Side-chain changes in a minibinder against EcfA2

This site on EcfA2, the ATP-binding protein of an energy-coupling factor transporter from Bacillales, is a mostly helical surface where alanines and larger nonpolar side chains lie among acidic and basic ones. A binder has to cover the nonpolar patches without stranding a charge away from water. All structures and binding effects described here are computed, and none is measured.

Target sequence: MVISFEEVSYRYRDRGMSPILGLDGLHLELEEGRMIAVLGAPGSGKSTLLQHLNGLIRADEGLIRILDFRLESGDSKKVPAGLRQRVGLVFQYPEQQLFEETVERDLLFGPLNFGRSPAEAAEAVRRAASFVGLDEELLTQSPFKLSSGQMRKAAVAAVLAADPDILALDEPTASLDPASREDLMERLHGLTRTQGKTVLIVTHRLEEIVAYADEFVVIKDGQVVFQGTAKELVHRQEVLEQAGLMAPSSVRMAGKLAAQLGVQPPEMPPDAAALADWYAGQLEM

Starting binder: MSKEEKKEMLELLKNPEVRKEALKIALKEIEEFAKENDLDEEEVEFLKEMAKINPRFLMHIAIGGIEKSGLEEEYLQYFRNLYEKQNN

Folding the sequences together gives this model.
């Protein structure tokens, strides 16, 4: 268990306004070393959940455990020392935070801020850049000369350079072309497989993450309404509707093709190759 | 088309030029299926991918279009000719 929310509530406040509910008695337990998809409609609380992971916001009620840290509720509680080095948050469109003269300078900020020597920081930057697939020669260039996909990788690498145990990303593939989205997802998946990191991805794009995530959490009205595997989720129409989601194209198409043939669809959501094999098998050879 | 002709078609599809031509037929069939069933853009692209990556699926869809044309023997001979042009 690496992340635990126990009866966590949080309300956004604006002076003179009624509080806006963010989390409402939320319970959640997550295992380490996995990719977890956090899904939900806008306003469901999924980004609010992510912001609690490094203490950016503090719960009004309940208890949060992250790694070996305990985050008690209350506005006056300080963020535990070291938490923000071990939990990296990547907000939507993180490349908008790149502003240095070179990519390398943007990436060095984290390791230096957390007390690494210049030599250690440089090594951390090289490792992070290499891992996200950012060519070393690009490190000396302005971030604004990179493609959007390269800029996104640079922004993710900037967080990775601090070597967190948990990486949490808000809509990390937003506005990327299909090839860049797939490449980034494979790189992020690799963090769990090659380095044992825990990766949380807040997204509304089930199609893009269904092949990668180990576990799926659906949030509605500040509460967890589903937690399980892809196989379990893609057949829970009521949960998908609550989250404003559709089943992946493979599952939807399997249903339509099966209906046309008058047979039962395959149970597991296949990729295109598997569904094509199934369909061809239903037709005589 | 007979089982024997379908087996031949699958062998012919190993040739890239035959696959290219069969794919043109299959994509047309997919577009017609999409219109008849009100498929969205993602669903259409998914079907097109299935045809591009799976020769058995491609064969069955292309055969459907060929049978609608009534030109089964002509198409089979056309594919045989394409296949033979690629051999030295």

Residues named below belong to the binder if numbered up to 88, and otherwise to the target. Each variant is compared with the parent sequence, the best design so far, which stays in place unless a replacement is stated.

Variant 1. F57Y adds a hydroxyl to a helix 4 ring that rests against Tyr279. The change is predicted to be tolerated, with no clear gain. Tyr57 keeps that contact and adds Ala276, but its hydroxyl finds no evident partner.

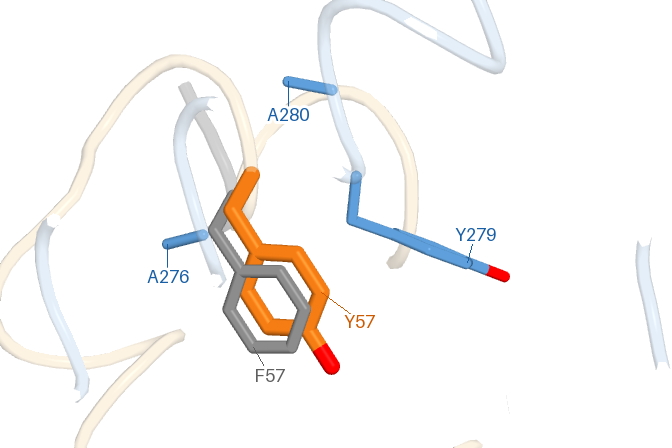
F57Y beside target Ala276, Tyr279 and Ala280, with the old side chain gray, the new one orange and target residues blue. These views use one predicted model apiece and draw its polar contacts as dashes; the text follows the consensus of the predictions, so the two can differ.

Variant 2. M50N replaces a helix 3 methionine lying against Leu257, Ala272, Leu275 and Ala276. The variant underperforms in silico. It cannot be placed reliably on the target, plausibly because a short polar amide suits this nonpolar patch poorly.

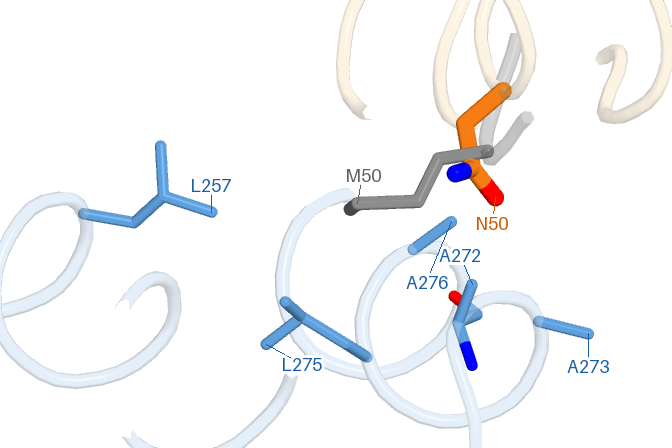
M50N with target Leu257, Ala272, Leu275 and Ala276.

Variant 3. F33Y+F46V+M50Y+H60Y alters Phe33, which grazes Gln260; Phe46, which covers Ser249, Ser250, Met253, Asp271, Ala272 and Leu275; Met50 in its nonpolar patch; and His60 beside Leu283. It ranks worse. No dependable binding arrangement emerges, so contacts cannot show which change is responsible.

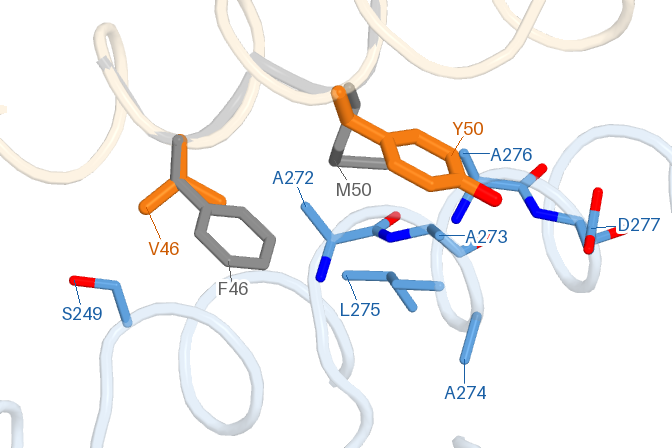
F46V+M50Y overlaid on the parent's pose, near target Ser249, Ala272, Leu275 and Ala276.

Variant 4. E49K reverses the charge of a helix 3 residue touching Ala272. This is a far better predicted binder and becomes the parent sequence. Lys49 still meets only Ala272, while Arg56 gains a salt bridge to Asp277 and His60 a hydrogen bond to Glu284. The local contact does not explain the gain, though a positive charge may suit the target's nearby acids.

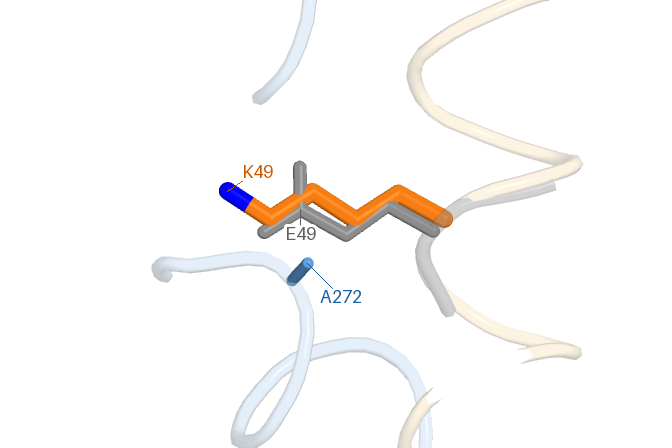
E49K beside target Ala272.

Variant 5. L47K puts a charge in place of a helix 3 leucine that leans on Met253. It is predicted to be severely damaging. Lys47 only brushes Leu257 and Gln260, Leu39 leaves the target, and Asp40 swaps Arg252 for Lys256. Losing nonpolar cover over Met253 probably unsettles this edge of the interface.

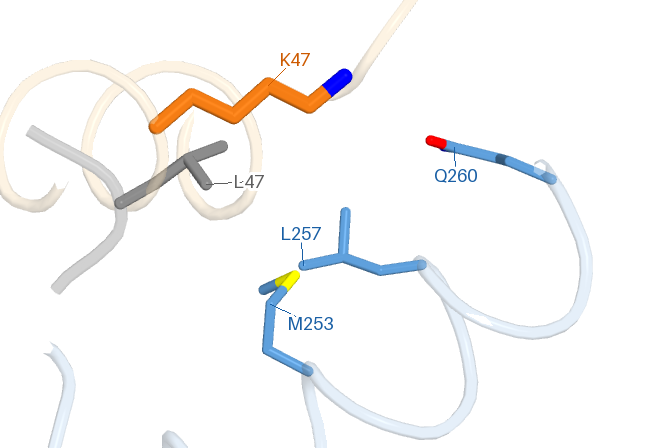
L47K with target Met253, Leu257 and Gln260.

Variant 6. F33Y+E42R+F46L+H60L spans helices 2 to 4. Phe33 skims Met253, Leu257 and Gln260; Glu42 pairs with Arg252 but sits near Glu207; Phe46 covers Ser250, Met253 and Ala272; and His60 meets Ala280, Leu283 and Glu284. The variant outperforms the parent sequence in silico and replaces it. Tyr33 hydrogen-bonds to Gln260, and Arg42 pairs with Glu208, though close to Arg181 and Arg205. Leu46 keeps the ring's contacts, and Leu60 lies against Ala280, Leu283 and Met285. No single change can be credited.

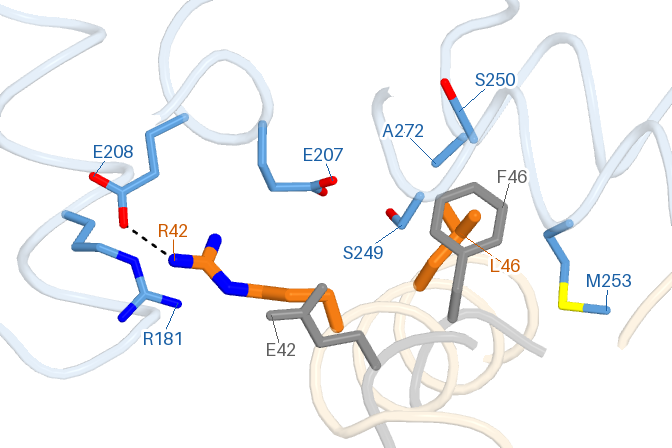
F46L+E42R with target Arg181, Glu207, Glu208, Ser250, Met253 and Ala272.

Variant 7. L46V+K49I+R56K+K85E changes Leu46 over Ser250, Met253 and Ala272; Lys49, now salt-bridged to Glu182; Arg56 against Ala280; and Lys85, which has no lasting target contact. The result is a poorer predicted binder. Lys56 pairs with Glu284, but Val46 loses Ala272 and Ile49 cannot form the Glu182 bridge. Either loss could contribute.

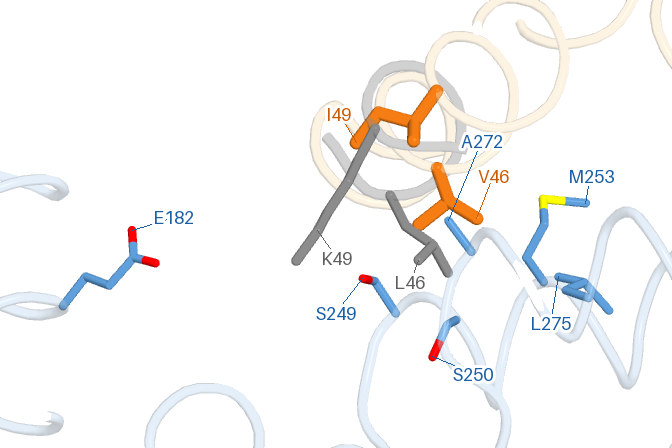
L46V+K49I near target Glu182, Ser250, Met253 and Ala272.

Variant 8. N37Q+L46M lengthens both Asn37, which hydrogen-bonds to Gln260 from helix 2, and Leu46 beside Met253. The pair ranks worse. Gln37 loses steady contact, while Met46 keeps leucine's partners. The cost may lie in the missing hydrogen bond or in methionine's greater flexibility.

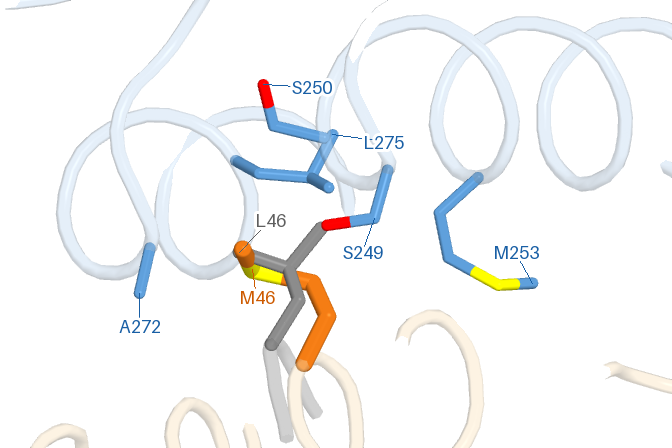
L46M with target Ser250, Met253 and Ala272.

Variant 9. R42D+E45Y changes two helix 3 residues: Arg42, paired with Glu208 but near Arg181 and Arg205, and Glu45, which touches Pro178 and pairs with Arg181. Together the changes are predicted to be advantageous, and both are carried forward. Asp42 bridges to both arginines, although Glu207 remains close. Tyr45 lies across Pro178, Ala179 and Glu182, hydrogen-bonding to the last. Charge matching and broader packing may both help.

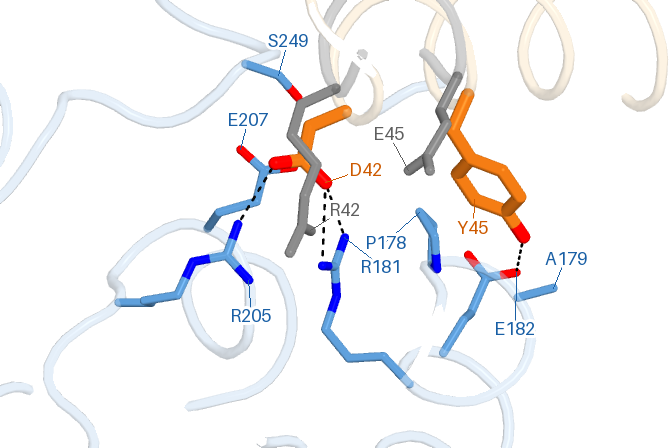
R42D+E45Y with target Pro178, Ala179, Arg181, Glu182 and Arg205.

Variant 10. D42G removes the side chain that bridges to Arg181 and Arg205. The variant underperforms in silico. Gly42 merely skims Ser249, Glu41 loses Pro178, and Tyr45 loses Ala179. The aspartate appears to anchor this end of helix 3, which glycine may also loosen.

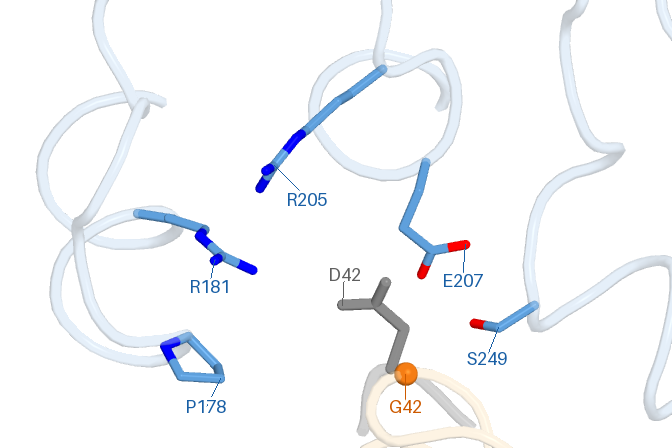
D42G near target Arg181, Arg205 and Ser249.

Variant 11. N37Q extends an asparagine that now only grazes Gln260. The ranking is essentially unchanged. Gln37 makes the same glancing contact. This hints that L46M was the liability in variant 8, although Asn37 had a hydrogen bond to lose there.

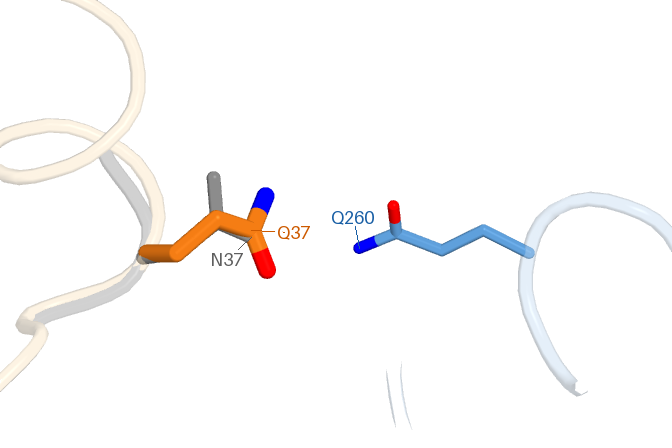
N37Q beside target Gln260.

Variant 12. K14E+D42E+Y45E+L60Y alters Lys14, which lacks a steady target contact, along with arginine-paired Asp42, Tyr45 over Pro178, and Leu60 on Ala280 and Leu283. The set is predicted to be damaging. Glu42 turns to Arg252 and Glu45 disengages. These shifts probably outweigh a new hydrogen bond from Tyr60 to Glu284.

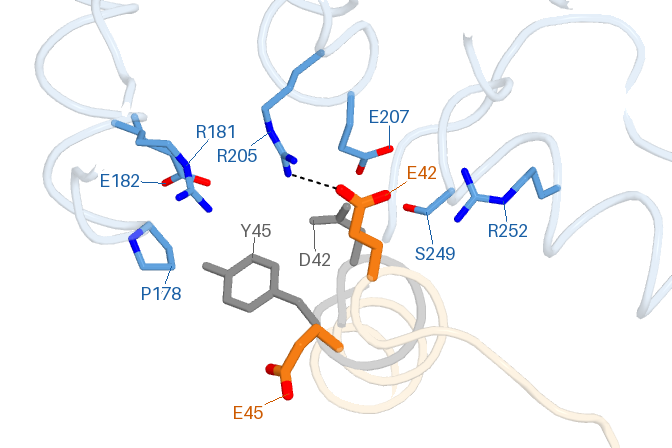
D42E+Y45E with target Pro178, Arg181, Glu182, Arg205 and Arg252.

Variant 13. D42G+F57L replaces the arginine-paired aspartate and the ring that meets Ala276 and Tyr279. The variant ranks worse. Leu57 keeps both partners and adds Ala280, but the salt bridges at positions 42 and 56 disappear. D42G alone is already unfavorable, so the effect of Leu57 is unresolved.

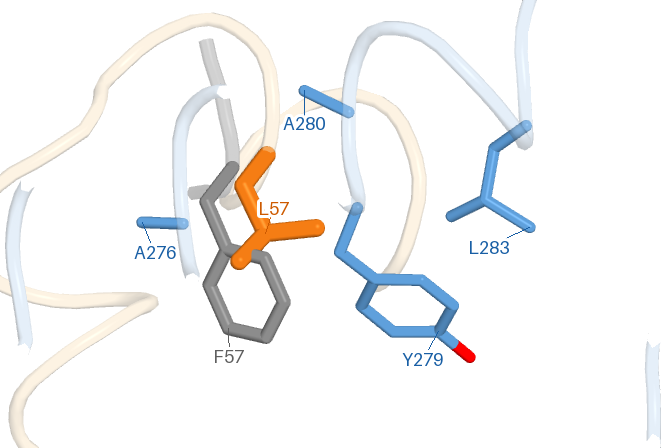
F57L with target Ala276, Tyr279 and Ala280.

Variant 14. M50V shortens the side chain lying on Ala272, Leu275 and Ala276. This yields a far poorer predicted binder. Val50 keeps the alanines but misses Leu275, and Arg56 loses Asp277. Although Leu46 picks up Leu275, position 50 seems to need reach as well as nonpolar character.

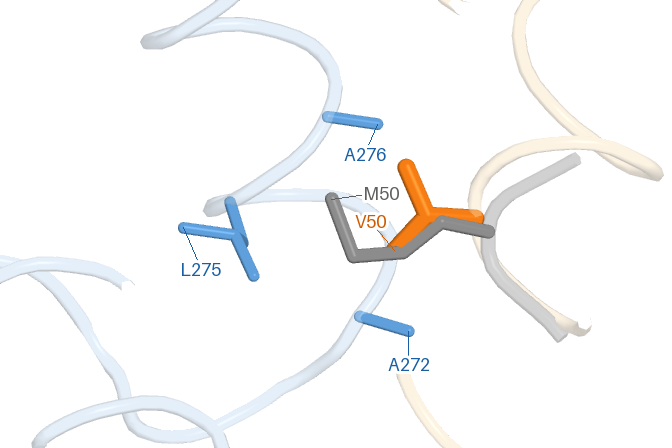
M50V with target Ala272, Leu275 and Ala276.

Variant 15. D42E+L46F enlarges Asp42, paired with Arg181 and Arg205, and Leu46, which touches Ser249, Ser250, Met253 and Ala272. In silico, the combination underperforms. Glu42 keeps Arg181 but loses Arg205, while Phe46 trades Ser249 for Asp271 and Leu275. The longer acid may fit the arginine pair less well, but neither change is isolated.

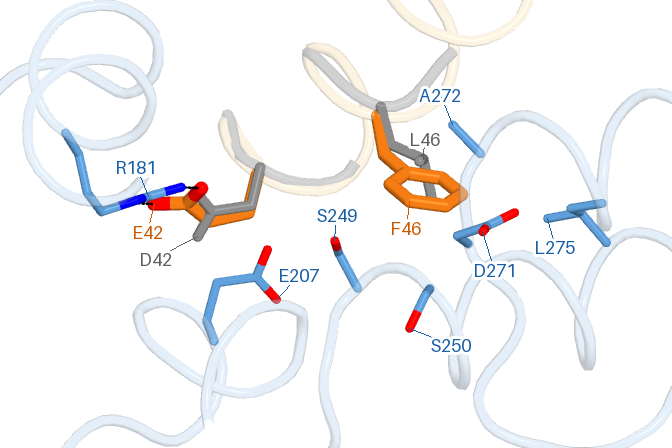
L46F+D42E near target Arg181, Glu207, Ser249, Asp271 and Leu275.

Variant 16. K49E returns an acid to the position where lysine pairs with Glu182 and rests on Ala272. It ranks worse. Glu49 scarcely reaches Ala272, the Glu182 bridge is gone, and Asp42 loses Arg181. Repulsion from Glu182 is a likely cause, in keeping with variant 4.

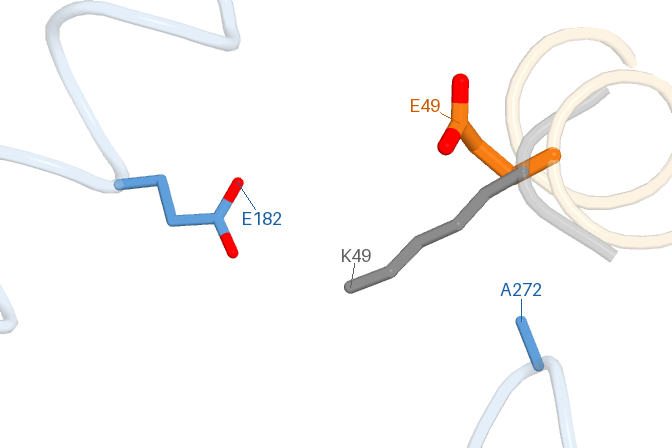
K49E with target Glu182 and Ala272.

Variant 17. D42G+Y45E+L46V+L60Y changes Asp42 at the arginine pair, Tyr45 over Pro178, Leu46 between Met253 and Ala272, and Leu60 on Leu283. The prediction is that this is strongly damaging. Gly42 forms no salt bridges, Glu45 has no steady partner, Val46 misses Ala272, and Lys49 loses Glu182. Tyr60 adds Glu284, apparently too little to offset the losses along helix 3.

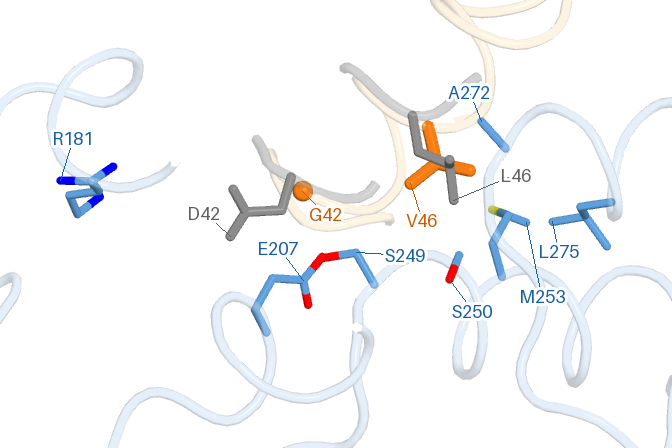
L46V+D42G near target Arg181, Ser249, Met253 and Ala272.

The best design overall is variant 9, which carries F33Y+E42D+E45Y+F46L+E49K+H60L relative to the start. It is a far better predicted binder than the starting design, and its interface is modelled with confidence.

Final binder: MSKEEKKEMLELLKNPEVRKEALKIALKEIEEYAKENDLDEDEVYLLKKMAKINPRFLMLIAIGGIEKSGLEEEYLQYFRNLYEKQNN

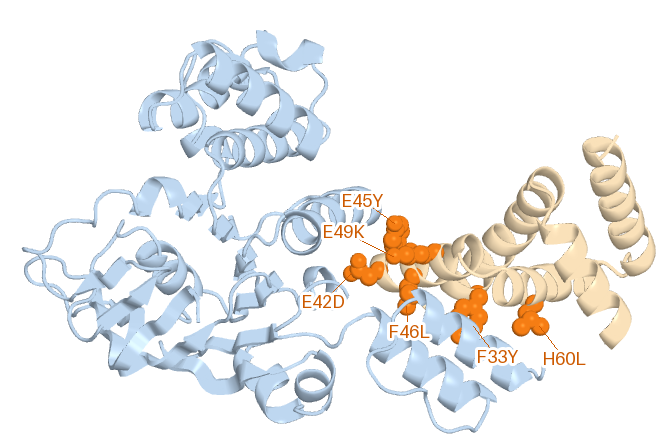
The final complex, with the target pale blue, the binder pale orange and side chains that differ from the start as orange spheres.

The predictions favor a binder whose helix 3 has a nonpolar center flanked by matched charges. The center calls for a long, flexible methionine at 50 to reach Leu275, and leucine at 47 over Met253. Around it, the preferred residues are aspartate at 42 for Arg181 and Arg205, and lysine at 49 for Glu182. Tyr33 at Gln260, Tyr45 over Pro178, Leu46 between Met253 and Ala272, and Leu60 at Leu283 also belong to the favored design, though each was tested only alongside other changes.

Position 57 accepts phenylalanine or tyrosine, and position 37 takes either amide in the final setting. The predictions argue against a short or polar residue at 50, lysine at 47, glutamate at 49 and glycine at 42. With less certainty, they also disfavor glutamate at 42 or 45 and valine, methionine or phenylalanine at 46.